# A helical minibinder against a PAS domain-containing protein

Target, a PAS domain-containing protein from unclassified Leptolyngbyaceae: MLGIEGINQRLQAENEQLQQVEKTLRQSETNLLNLIESTQDAIWSIDSSYTLLTLNLAFKQLFLLAFEVESVPGMNAVKSLPAEQQPLWIDYYDRALGGDRFYTEHYYFLNDISIYLDISFNPIFSQNGQVTGVAVFSRDITNRQ

Starting binder: QSPEEPEEAQFLYSFLLYLAERDGDEELARVFERFKKALSASGVFSEEDVEEMFEAILDYLEERQ

Modelled complex:
Amino acid sequence: MLGIEGINQRLQAENEQLQQVEKTLRQSETNLLNLIESTQDAIWSIDSSYTLLTLNLAFKQLFLLAFEVESVPGMNAVKSLPAEQQPLWIDYYDRALGGDRFYTEHYYFLNDISIYLDISFNPIFSQNGQVTGVAVFSRDITNRQ
Amino acid sequence: QSPEEPEEAQFLYSFLLYLAERDGDEELARVFERFKKALSASGVFSEEDVEEMFEAILDYLEERQ
């Protein structure tokens, strides 16, 4: 039977492993956050009610250009769109909220210019396995055609 | 620690997976997908798995510098 000292030593070893993991993640997190803000790819996330949680500069600029609406965390990512776009984005988000990770192409026509996007939808799971949100990464593929 | 930390980690590793796939690095994409899957399953990582995943992250970020 393990004594109290043996249990404490085991807890200290596990704590040291967790501290090393946290330190490495924190160092990588800073680099990743800087990359997220500096990329030209539009990046955002929503919860299961379509509430916008995170967004980067590129998303904010694209949303303003496309819809003339300033995007901020806390807004409804679907209801903020023109009505004709809402059913399609509900379908995209609902697939991801159902647990699917997928790519889709999306088309916009803005100011007589055709824009094609390749959009990655990525479910985020709670500890009990339920999908609680969606991370979205979008790149402009217009010139690759 | 916080209830949101595993979900925040999933967001960041979804981004790494996206970048690896965008760049056509199928080997790194498989590593990042495995890590994200383990996070979503609330998986208990072996020390070997943790080390492999950290090495993959560091290698990817080093190549981006």
């Amino acid at each position: 039977m393990l004594g109290i000292e043996g249990i404490n030593q085991r807890l200290q070893a596990e704590n040291e492993q967790l501290q090393q993991v946290e330190k490495t993640l924190r160092q990588s997190e800073t680099n990743l956050l800087n990359l997220i803000e500096s990329t030209q790819d539009a990046i955002w996330s929503i919860d299961s009610s379509y509430t916008l949680l995170t967004l980067n500069l590129a998303f904010k600029q694209l949303f303003l250009l496309a819809f003339e609406v300033e995007s901020v965390p806390g807004m409804n990512a679907v209801k903020s769109l023109p009505a004709e776009q809402q059913p399609l984005w509900i379908d995209y988000y609902d697939r991801a909220l159902g647990g699917d990770r997928f790519y889709t192409e999306h088309y916009y026509f803005l100011n007589d210019i055709s824009i094609y996007l390749d959009i990655s939808f990525n479910p985020i799971f709670s500890q009990n396995g339920q999908v609680t949100g969606v991370a979205v990464f979008s790149r402009d593929i217009t010139n690759r055609q | 620690q916080s209830p949101e930390e595993p979900e925040e980690a999933q967001f960041l590793y979804s981004f790494l997976l996206y970048l690896a796939e965008r760049d056509g690095d199928e080997e790194l994409a498989r590593v990042f997908e495995r890590f994200k899957k383990a996070l979503s399953a609330s998986g208990v990582f072996s020390e070997e798995d943790v080390e492999e995943m950290f090495e993959a992250i560091l290698d990817y970020l080093e190549e981006r510098q």

The binder's helix 1 lies across a hydrophobic patch formed by the target's strands (I43, I124, F125, F137) and neighbouring helical residues (L32, L35, I36). The target's D41, R101 and Y103 make a polar edge, and the binder's helix 3 rests on the helical flank.

All structures and effects here are computed, by comparing predicted interfaces, and none is measured. Each mutant is built on the best design so far, the incumbent.

## The middle of helix 1

The Y18H mutant's predicted grip on the target is far looser than the starting design's. The binder's Y18 hydrogen-bonds to the target's D41 and packs against D41, Y103, S120 and F137. Histidine keeps the bond but packs only against F137, so the larger ring's coverage probably matters.

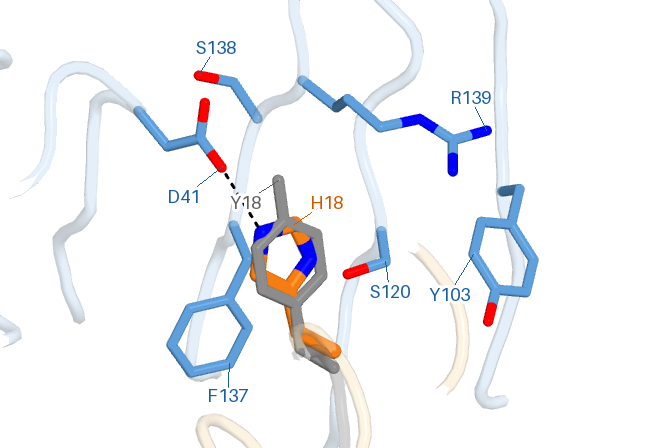
Y18H near the target's D41, Y103, S120 and F137, with the old side chain gray, the new one orange and target residues blue. The close-ups each come from a single predicted structure, whose polar contacts are dashed; the discussion ignores those that don't recur across predictions.

Y13H/F15V/E21D/E47A shows much poorer predicted binding. No reliable pose emerges, so only the old contacts offer clues. The binder's Y13 and E47 were marginal, whereas F15 covered the target's L35, I36, I43 and F137, and E21 bonded to its R101 and Y103. Shrinking F15 to valine is a plausible cause, but it isn't tested alone.

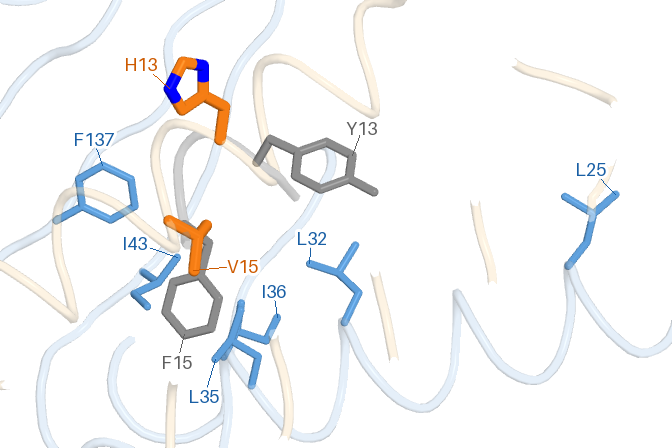
F15V and Y13H, with the target's L25, L35, I36, I43 and F137.

## Helix 2

Flag on F32Y: a large predicted affinity gain, making this the incumbent. Neither side chain holds a steady contact with the target, so the effect looks indirect. The pose shifts: the binder's F11 picks up the target's L32 and I36, and its E8 bonds to the target's S28. Meanwhile the binder's Q10 loses a backbone bond, and its F15 and L16 lose some packing. The contacts don't explain why the added hydroxyl does this.

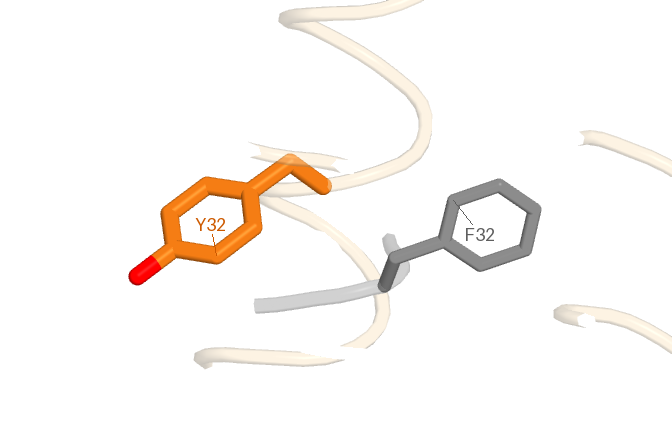
F32Y, with no target residue close enough to draw.

## The start of helix 1 and the helical flank

Swapping in Q10F/F11Y/F54L/L61F is predicted to leave a much weaker binder. F10 keeps glutamine's packing partners, but Y11 loses the target's L32, I36 and I43, perhaps because its hydroxyl fits this greasy patch poorly. Helix 3 also sits differently, with the binder's position 54 moving from the target's N31 and L35 to E29 and L32, and F61 meeting L35. The blame can't be divided.

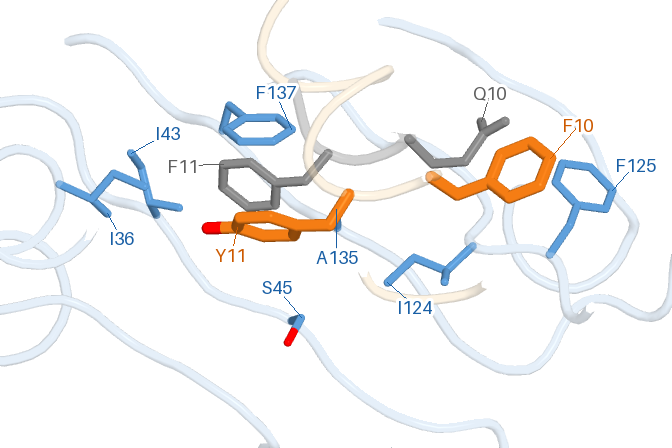
F11Y and Q10F, with the target's I36, I43, I124, F125 and F137.

E8P/Q10K/L17F/F54L is modelled as a worse binder than the incumbent. Proline gives up the bond to the target's S28, and the smaller L54 loses the target's L35. K10 trades packing on the target's I124 and F125 for a bond to the F125 backbone, while F17 stays against R101. The pose shifts too, costing the binder's E7 and S14 contacts while P6 gains some, so no single cause stands out.

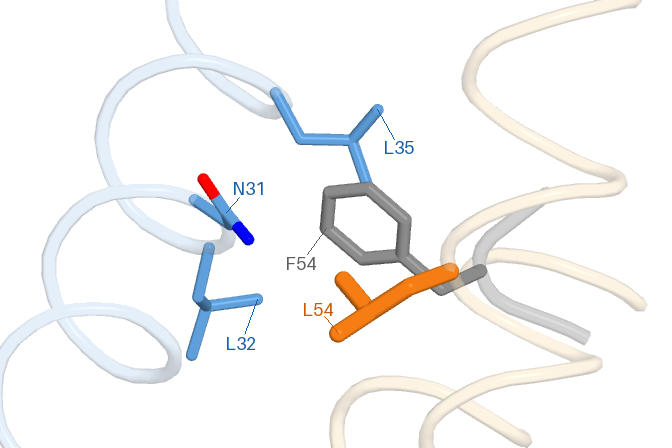
F54L beside the target's N31, L32 and L35.

For E7Q/L12I/E21M/F54H, we'd expect binding far weaker than the incumbent's. Methionine cannot make E21's salt bridge to the target's R101 or its hydrogen bond to Y103, and Q7 drops the bond to the target's T132. I12 gains packing on the target's L32, and H54 bonds to its N31 backbone. Those gains apparently don't cover the lost polar pairs.

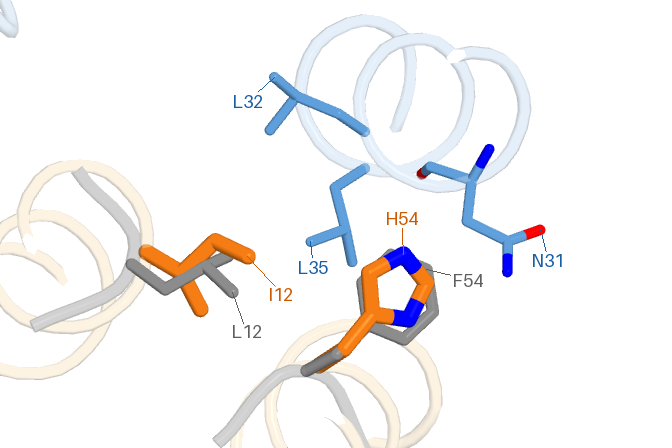
F54H and L12I near the target's N31, L32 and L35.

The P6T/E8N/Q10Y/F11L mutant's computed grip is tighter, and it becomes the incumbent, still carrying F32Y. T6 moves from the target's Q127 to S126, and N8 exchanges the S28 bond for packing on the target's L32. Y10 puts a ring against the target's I124 and F125. L11 keeps the target's L32 and F137 and adds T54, while giving up I36, I43 and A135. Better-fitting hydrophobic surfaces could explain the gain, but the credit belongs to the set.

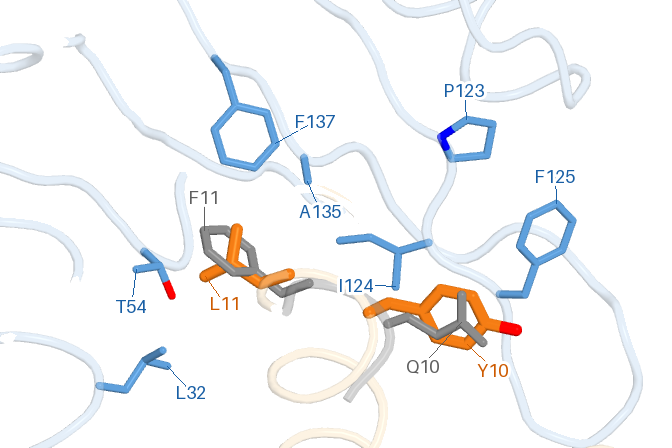
F11L and Q10Y, with the target's L32, T54, I124, F125 and F137.

## Along the target's strands

L11E shows poorer predicted binding. Glutamate bonds to the target's S45 and touches L32 and I124, but loses T54 and F137. New hydrogen bonds from the binder's T6 and E7 don't rescue it. The likely problem is the cost of stripping water from a charge in a mostly nonpolar spot.

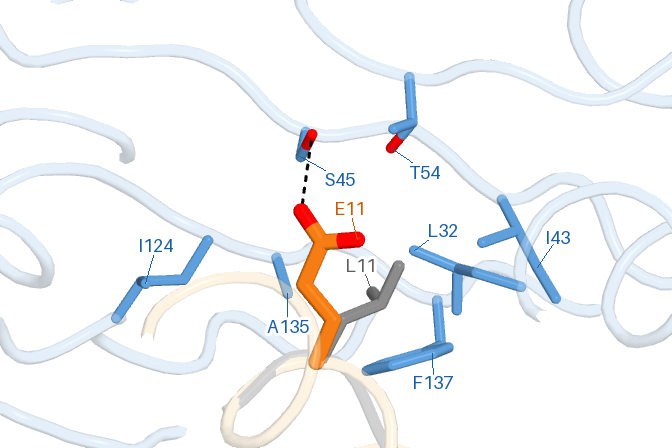
L11E among the target's L32, S45, T54, I124 and F137.

Flag on F15L: a possible no-op for predicted affinity, so F15 stays. Leucine packs against the target's I43 and F137, just as phenylalanine does. Elsewhere the binder's Y18 gains a little packing and L11 loses some. A sizeable hydrophobe seems sufficient here, aromatic or not.

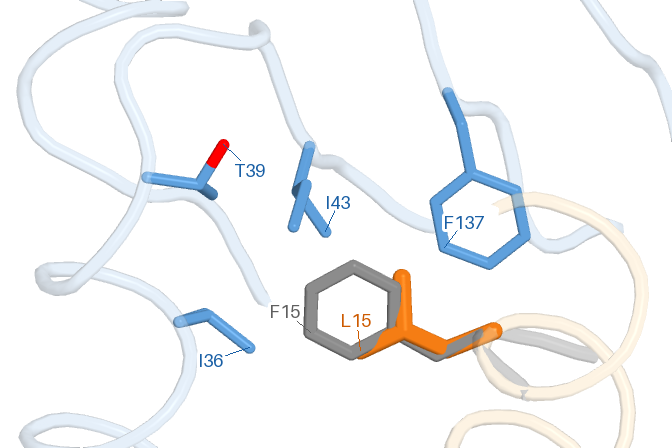
F15L next to the target's I43 and F137.

Swapping in T6A/S14F/F15L/Q65R should, by the prediction, leave a far weaker binder. The complex can't be placed with confidence. F15L was tolerated alone, and the binder's T6 and Q65 sit at the margins. That points to S14F: serine lay against the target's N122 and F137, where a phenyl ring may not fit.

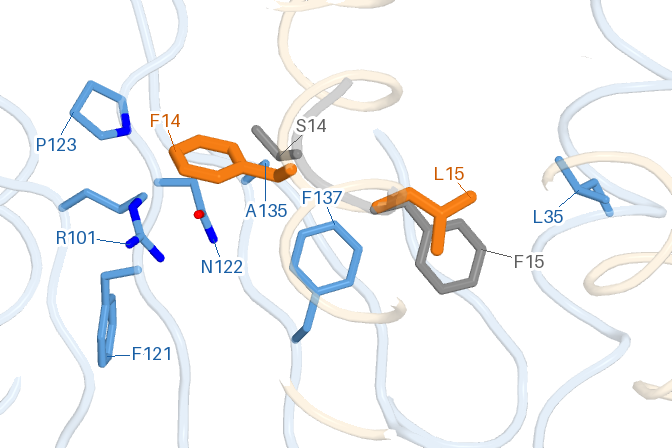
S14F and F15L laid onto the earlier design's pose, near the target's N122, P123 and F137.

E7N is predicted to be about as good a binder as the incumbent, which stays. The binder's E7 now bonds to the target's S45 and packs against L53 and I124. The shorter asparagine only grazes this area, so those contacts appear to add little on balance.

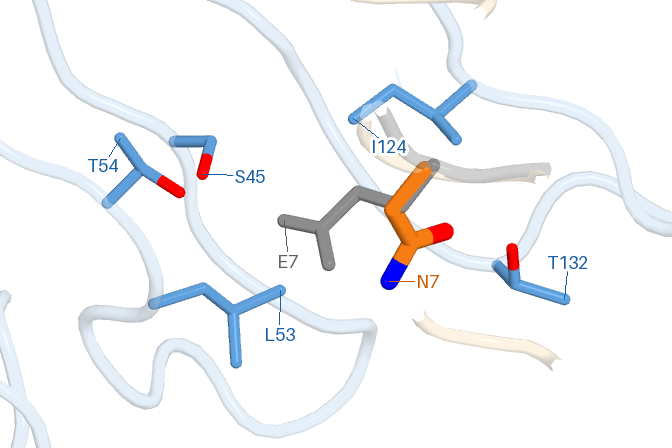
E7N near the target's S45, L53, I124 and T132.

For E7D/Y10A/L17V/L61M, we'd expect weaker binding than the incumbent's. D7 loses the bond to the target's S45, though E7N suggests that is affordable. A10 no longer reaches the target's F125, and V17 scarcely meets R101, while M61 gains S38 and T39. Trimming the binder's positions 10 and 17 is the likelier cost, and its R22 also ends up near the target's like-charged R139.

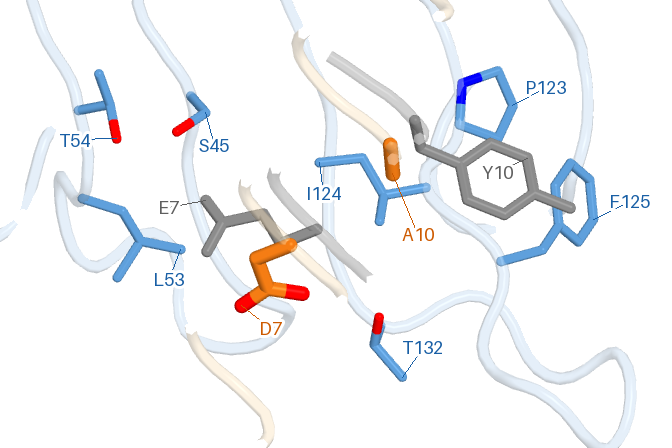
E7D and Y10A, with the target's S45, L53, I124 and F125.

The E7Q/F15R/E21D/L61V mutant's predicted grip is far looser. D21 preserves the bonds to the target's R101 and Y103. Q7 keeps only the target's L53, and V61 remains marginal. R15 still lies on the target's I43 and F137 and bonds to the L35 backbone, but it brings an unpaired charge into the hydrophobic patch, making it the leading suspect.

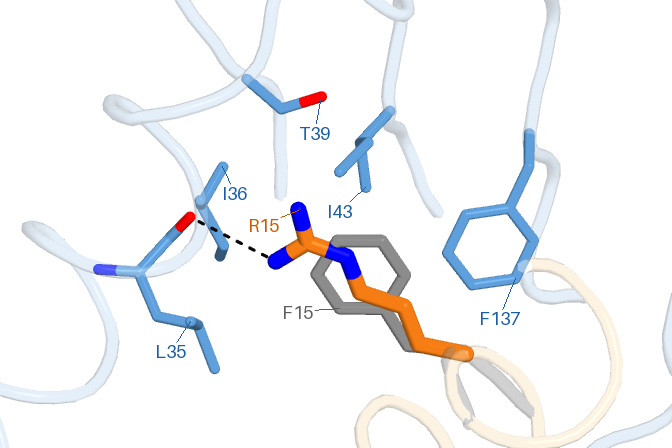
F15R among the target's L35, I36, I43 and F137.

## The polar edge and helix 3

E7A/N8H/Y18S/R22K shows much poorer predicted binding. There is no trustworthy pose to inspect. The binder's Y18 and R22 both engaged the target's D41, while E7 and N8 held the other end of the site. Given Y18H, removing that ring altogether could be enough, although the other changes may contribute.

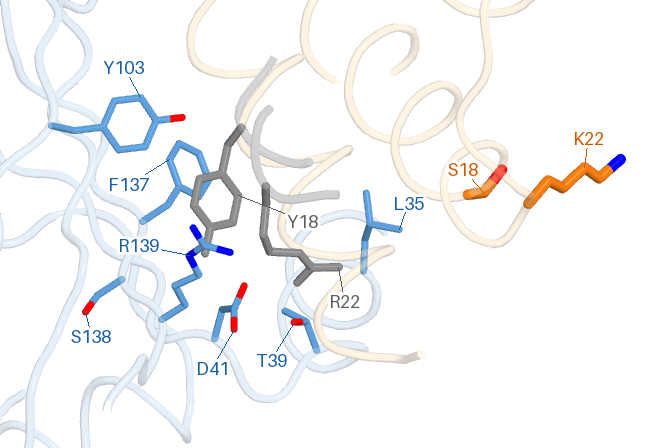
Y18S and R22K laid onto the earlier design's pose, near the target's D41, Y103, F137 and R139.

Flag on L58N: little or no change in predicted affinity, and the incumbent stays. Both leucine and the similarly sized asparagine pack against the target's L35, suggesting that this flanking contact doesn't need a hydrophobe.

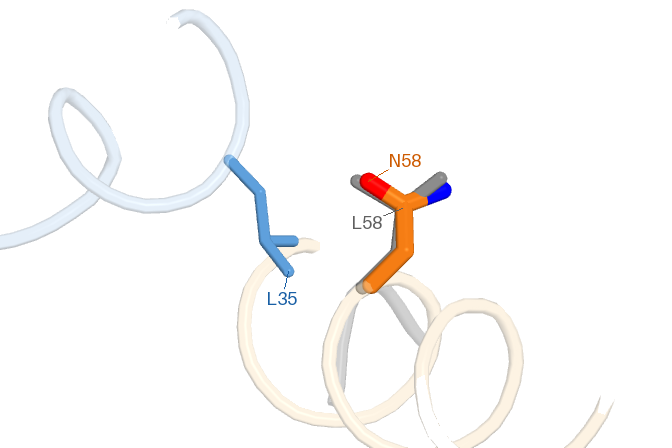
L58N beside the target's L35.

Swapping in R22W is expected to leave a much weaker binder. Arginine formed a salt bridge with the target's D41 and packed along R139, and with tryptophan no dependable pose is found. Losing the charge, adding a rigid bulky ring, or both could be responsible.

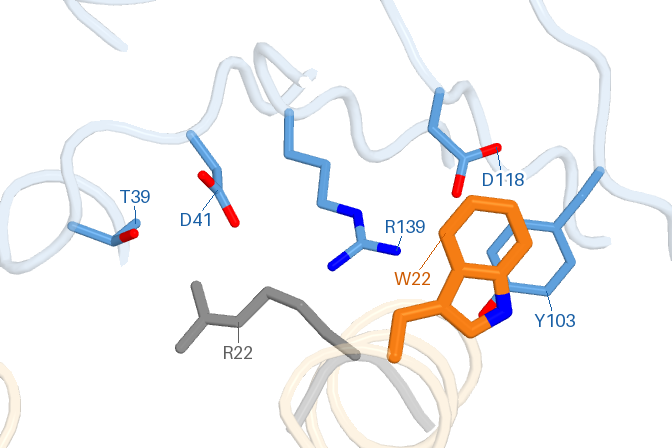
R22W laid onto the earlier design's pose, near the target's D41, Y103 and R139.

## What the target wants

The best design is P6T/E8N/Q10Y/F11L/F32Y, with a confidently modelled interface and far better predicted binding than the start.

Final binder: QSPEETENAYLLYSFLLYLAERDGDEELARVYERFKKALSASGVFSEEDVEEMFEAILDYLEERQ

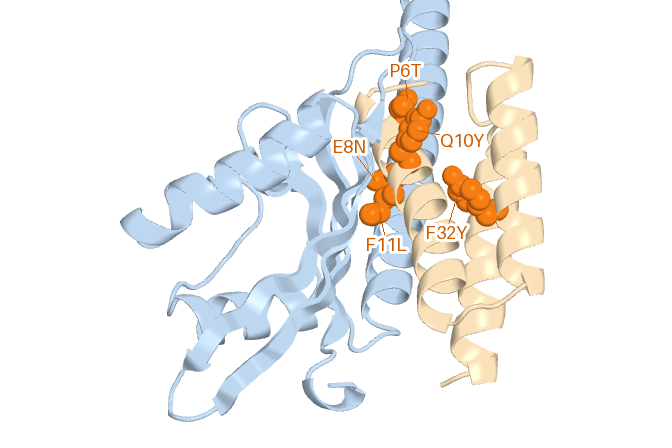
The final complex, with the target pale blue, the binder pale orange and side chains that differ from the start as orange spheres.

The predictions favor an interface carried by the binder's helix 1. Its hydrophobic stretch has leucine at 11 against the target's L32, T54 and F137, and phenylalanine or leucine at 15 against I43 and F137. Tyrosine at binder position 10, over the target's I124 and F125, and a small residue at 14 also look suitable, though that evidence comes from combined changes.

At the polar edge, they favor the binder's Y18 and R22 facing the target's D41, and probably an acid at 21 facing its R101 and Y103. Away from the interface, keep the binder's Y32, which seems to act through the pose. Binder positions 7 and 58 both tolerate asparagine.

Avoid a smaller ring at binder position 18, tryptophan at 22, glutamate at 11, and probably arginine at 15 or bulk at 14. In these models, an extra hydrogen bond doesn't appear to pay for putting a charge into the hydrophobic patch.